Researcher: The target is a putative endonuclease from Ignavibacteria, possibly just one domain of it: MKEYYVYILQSMNNDKTYVGQTENLERRLKEHNSGKTSYTAKYVPWKIVYFEKYSTREESLKREKYLKSSAGRRFIKVLLNTNCPGSSVDRAAVS

The starting antibody Fv is: VH: DVQLQESGPGLVKPSQSLSLTCTVTGYSITLPFSWNWIRQFPGNKLEWMGYIFVLDLTSYNPSLKSRISITRDTSKNQFFLQLNSVTTEDTATYYCAIIYDYLDYWGQGTLVTVSA VL: DIVLTQSPTIMSVSPGEKVTLTCSASSSVSTDYMYWYQQKPGSSPKVWIYSASNLASGVPARFSGSGSGTSYSLTISSMEAEDAASYFCLQTDSLPKTFGGGTKLELK

Where does it sit?

Modeller: On the helix spanning L25 to E31, neighbouring loop residues such as N24 and K36, and a strand surface including Y5 and I48 to F51. Target residues have no prefix; H: and L: mark the antibody's heavy and light chains, each numbered sequentially. All structures and binding effects here are computed, not measured.

Researcher: The starting design is the current lead. What about H:Y51R+L:Y33Q? H:Y51 rests against E26, while L:Y33 lies on R27 and hydrogen-bonds to E31.

Modeller: The pair is predicted to bind far worse, and no reliable pose emerges. Losing two aromatic rings along the helix may be responsible, but their effects can't be separated.

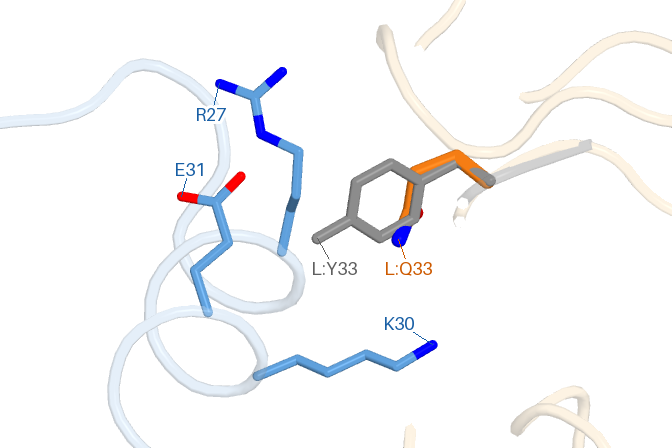
L:Y33Q overlaid on the lead's pose near R27, K30 and E31, with the old side chain gray, the new one orange and target residues blue. The close-ups each come from a single predicted structure, whose polar contacts are dashed; the text counts only contacts that most of the models share.

Researcher: And H:F53L? That CDR-H2 phenylalanine touches L25, E26, L29 and I48.

Modeller: This is expected to be a much weaker binder, with no dependable placement. Leucine is still hydrophobic, but probably can't fill the space between helix and strand as a broad ring does.

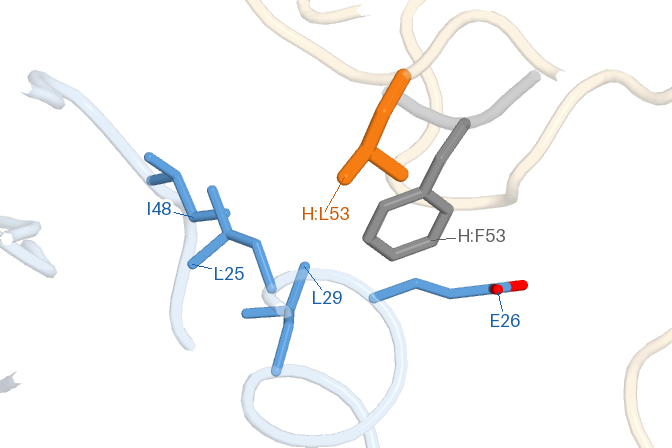
H:F53L with L25, E26, L29 and I48.

Researcher: In CDR-L3, L:L95 leans on N24. How does L:L95F fare?

Modeller: It is computed to be unfavorable. The ring still meets N24, but L:D93 loses its backbone hydrogen bond to that residue. The extra bulk may nudge the loop without adding a partner.

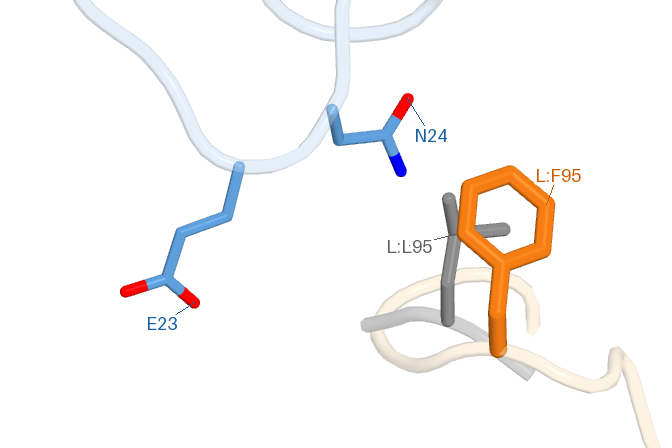
L:L95F beside E23 and N24.

Researcher: Take H:L57Q+L:D32S. H:L57 contacts Y5, L25 and F51, and L:D32 forms a salt bridge with K36.

Modeller: That variant is predicted to bind better and becomes the current lead. H:Q57 keeps all three contacts and adds a hydrogen bond to Y5. L:S32 has no lasting target contact, and the backbone bond from L:D93 to N24 disappears. Glutamine plausibly suits this spot by packing with its stem and bonding with its amide, though this step can't divide the credit.

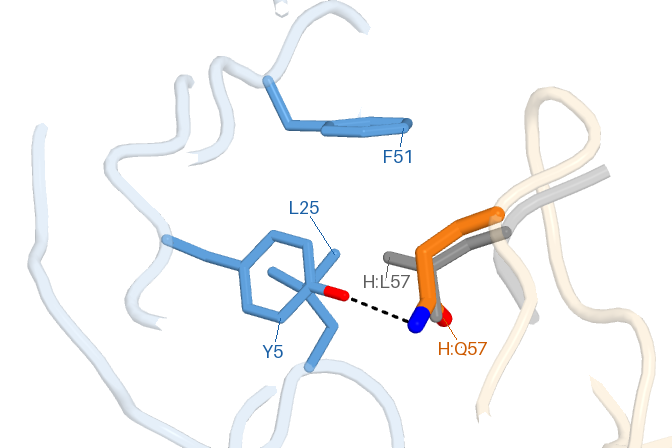
H:L57Q with Y5, L25 and F51.

Researcher: From there, H:F53L+H:Q57T? H:F53 now touches L25, E26 and L29, and H:Q57 has its packing and its bond to Y5.

Modeller: The combination is computed to be strongly unfavorable, leaving the pose uncertain. H:F53L was already costly alone, so this says little about threonine.

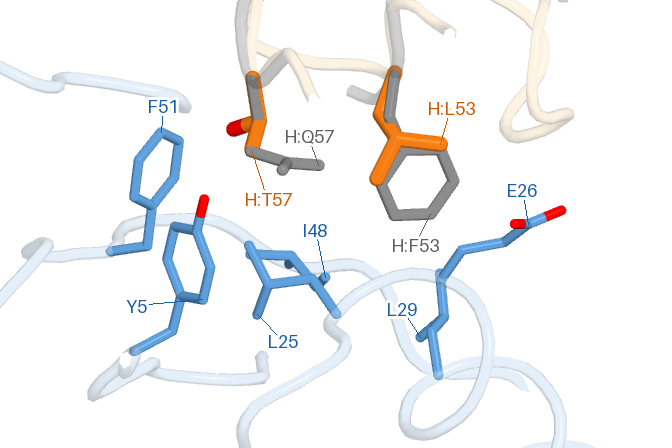
H:F53L+H:Q57T overlaid on the lead's pose near Y5, L25, E26, L29, I48 and F51.

Researcher: What of H:L55F+H:Q57I? H:L55 lies along I48, V49, Y50 and F51 and reaches G86, while H:Q57 sits on Y5, L25 and F51.

Modeller: Expect a much weaker binder. H:F55 retains only I48 and F51, and H:I57 loses L25 and the hydrogen bond. H:F53 replaces H:V54 against I48, and L:Y35 gains a hydrogen bond to K30. The new shapes seem to seat CDR-H2 less snugly, though either edit could be responsible.

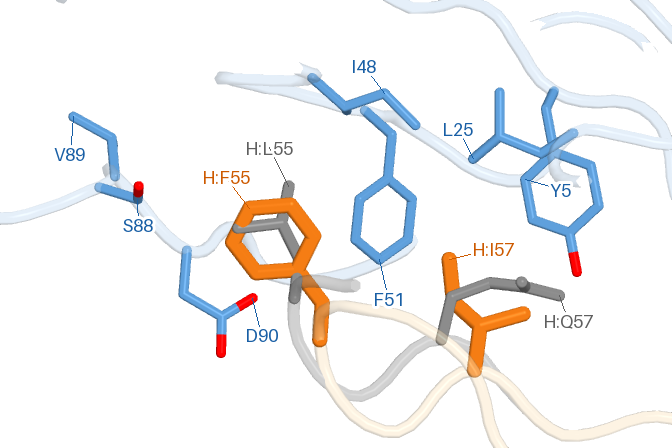
H:L55F+H:Q57I with Y5, L25, I48, F51 and S88 to D90.

Researcher: L:D93 makes both a salt bridge and a backbone hydrogen bond with R27. What happens with L:D93L?

Modeller: The edit is computed to be favorable, so it joins the current lead. The backbone bond survives, and leucine packs against R27. Arginine has a hydrocarbon stem, and covering it may be worth more than an exposed salt bridge that competes with water.

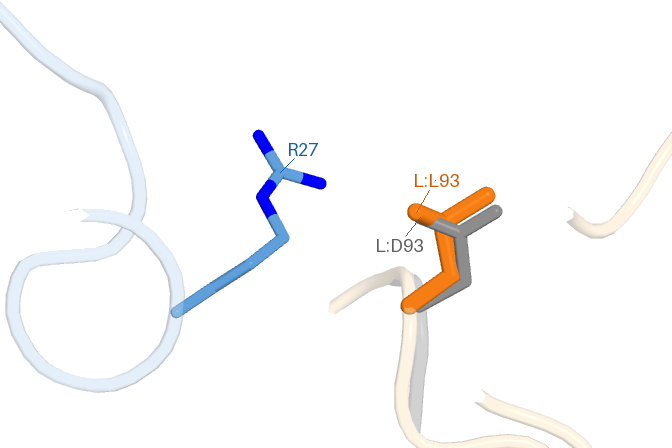
L:D93L beside R27.

Researcher: How about H:F53R+L:Y33N? The phenylalanine meets L25, E26 and L29; the tyrosine meets R27 and bonds to E31.

Modeller: Together they are predicted to bind far worse, without a trustworthy pose. Arginine would bring charge between two leucines, and asparagine may be too short to stand in for tyrosine. Either could matter.

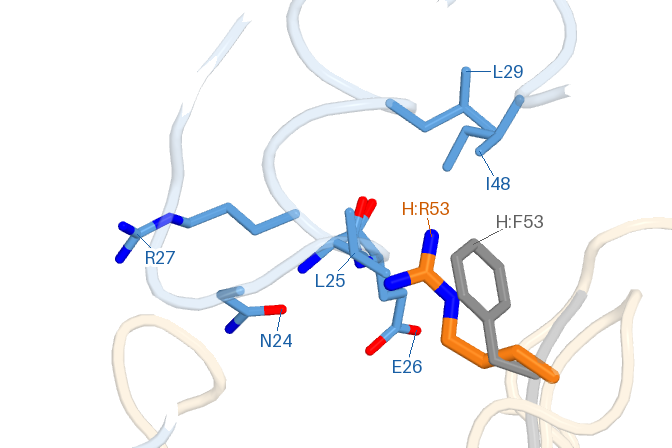
H:F53R overlaid on the lead's pose near N24 to R27, L29 and I48.

Researcher: Consider L:Y33F+L:L95V, at the residues contacting R27 and E31, and N24, respectively.

Modeller: This is expected to be a weaker binder. L:F33 stays on R27 but lacks the hydroxyl that bonded to E31, and the shorter L:V95 only grazes N24. Both losses could contribute.

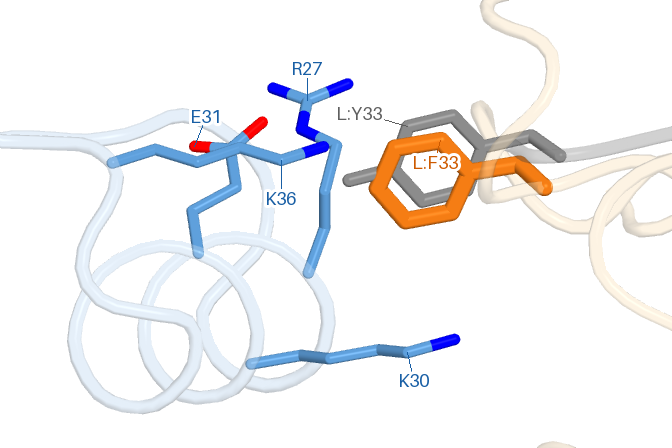
L:Y33F with R27, K30, E31 and K36.

Researcher: And H:Q57W, replacing the glutamine that bonds to Y5 and packs against Y5, L25 and F51?

Modeller: Tryptophan is computed to be highly unfavorable, and no convincing complex results. Its rigid double ring is probably too large for a space that accepts leucine or glutamine.

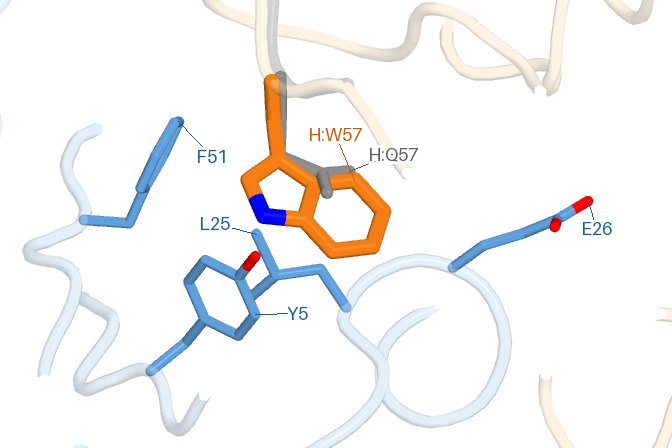
H:Q57W with Y5, L25, E26 and F51.

Researcher: What does L:Y33K do, given the tyrosine's contacts with R27 and E31?

Modeller: It is predicted to bind much worse, and its position on the target is unresolved. Lysine could in principle pair with E31, but it gives up the ring and would put positive charge near R27 and K30.

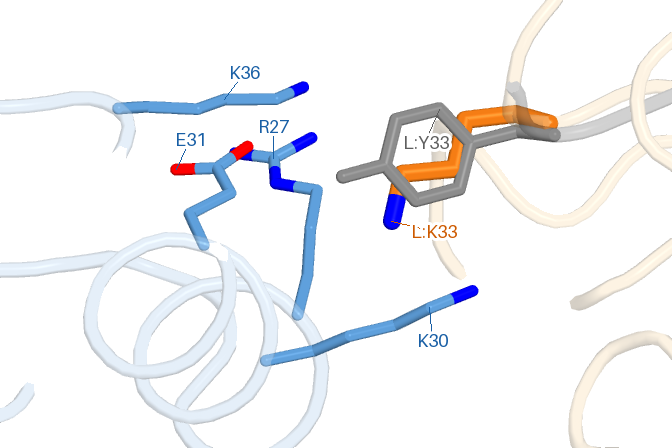
L:Y33K overlaid on the lead's pose near R27, K30, E31 and K36.

Researcher: What about H:F53R alone, where the ring covers L25, E26 and L29?

Modeller: A far weaker binder is expected, with no settled pose. Nearby E26 apparently can't compensate for putting charge on a hydrophobic patch. Taken with H:F53L, this suggests that both ring shape and nonpolar character matter.

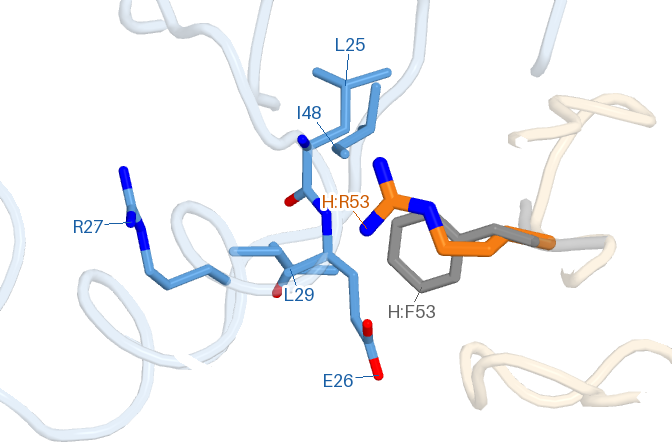
H:F53R overlaid on the lead's pose near L25, E26, R27, L29 and I48.

Researcher: Then H:Q57I+L:L95G? The glutamine engages Y5, L25 and F51, and the leucine touches N24.

Modeller: That pairing is computed to be very unfavorable. H:I57 keeps L25 and F51 but leaves Y5, L:G95 makes no persistent contact, and H:L55 slips off V49 and Y50. Support seems to erode in both loops, with neither edit isolated.

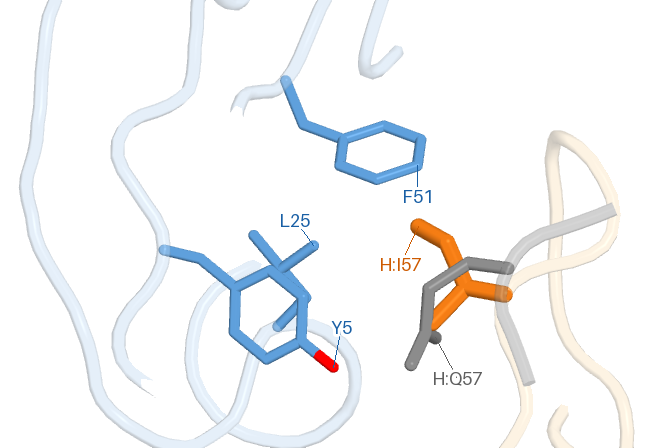
H:Q57I with Y5, L25 and F51.

Researcher: H:Y51 packs only against E26. How does H:Y51L do?

Modeller: It is predicted to bind far worse. Leucine has no stable hold on the target, although backbone hydrogen bonds appear between H:S34 and E26 and between H:T58 and Y5. The contacts alone don't explain so large a drop; the ring may also brace the surrounding loops.

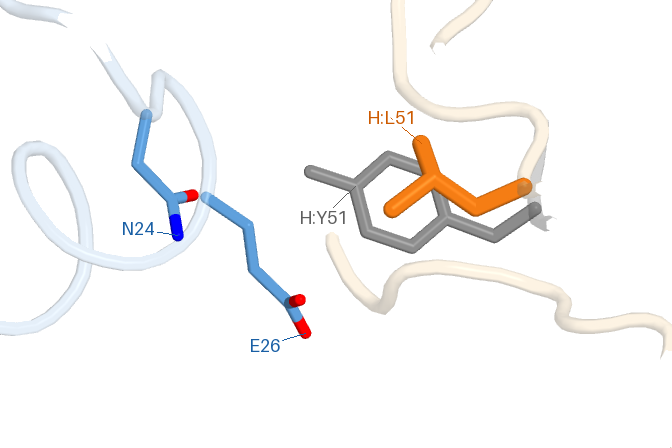
H:Y51L near N24 and E26.

Researcher: And H:L55W+L:K97Y? H:L55 covers I48 to F51 and G86, and L:K97 forms a salt bridge with E26.

Modeller: The result is expected to be a much weaker binder, with no credible pose. Tryptophan may crowd the strand, and tyrosine removes a charge partner for E26, but their shares are unknown.

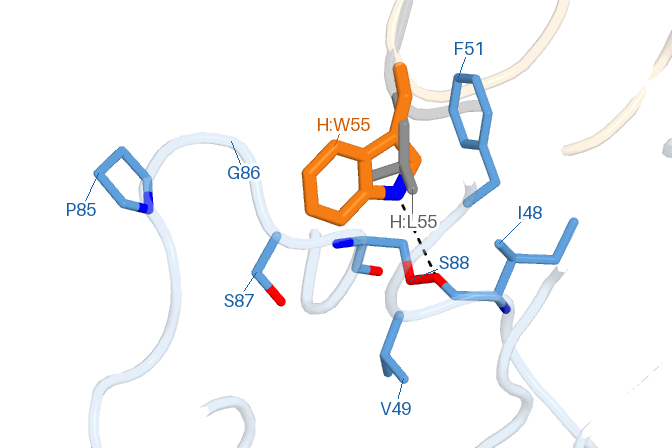
H:L55W with I48, V49, F51 and P85 to S88.

Researcher: Which design comes out best overall?

Modeller: The one carrying H:L57Q+L:D32S+L:D93L. It is predicted to bind far better than the start, with moderate confidence in the modelled interface. Its sequence is: VH: DVQLQESGPGLVKPSQSLSLTCTVTGYSITLPFSWNWIRQFPGNKLEWMGYIFVLDQTSYNPSLKSRISITRDTSKNQFFLQLNSVTTEDTATYYCAIIYDYLDYWGQGTLVTVSA VL: DIVLTQSPTIMSVSPGEKVTLTCSASSSVSTSYMYWYQQKPGSSPKVWIYSASNLASGVPARFSGSGSGTSYSLTISSMEAEDAASYFCLQTLSLPKTFGGGTKLELK

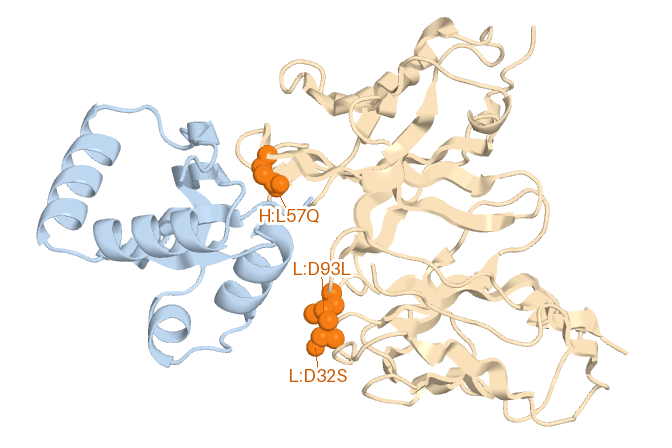
The final complex, with the target pale blue, the binder pale orange and side chains that differ from the start as orange spheres.

Researcher: So what does this target want from a binder?

Modeller: The predictions favor aromatic rings along the helix: H:F53 on L25 and L29, H:Y51 against E26, and L:Y33 on R27 with its hydroxyl reaching E31. On the strands they favor medium-sized side chains, H:L55 and a hydrogen-bonding H:Q57, though H:L55 changes only in paired edits. Leucine suits L:93 against R27 and L:95 against N24.

The salt bridge to K36 appears dispensable. The best design keeps those from L:K97 to E26 and H:D101 to K30, along with H:S34 on E26, H:V54 on I48 and H:Y100 on K30, but none is tested alone. The predictions argue against shrinking the rings at H:51 and H:53, positive charge at H:53 or L:33, and bulky aromatics at H:57, L:95 and probably H:55.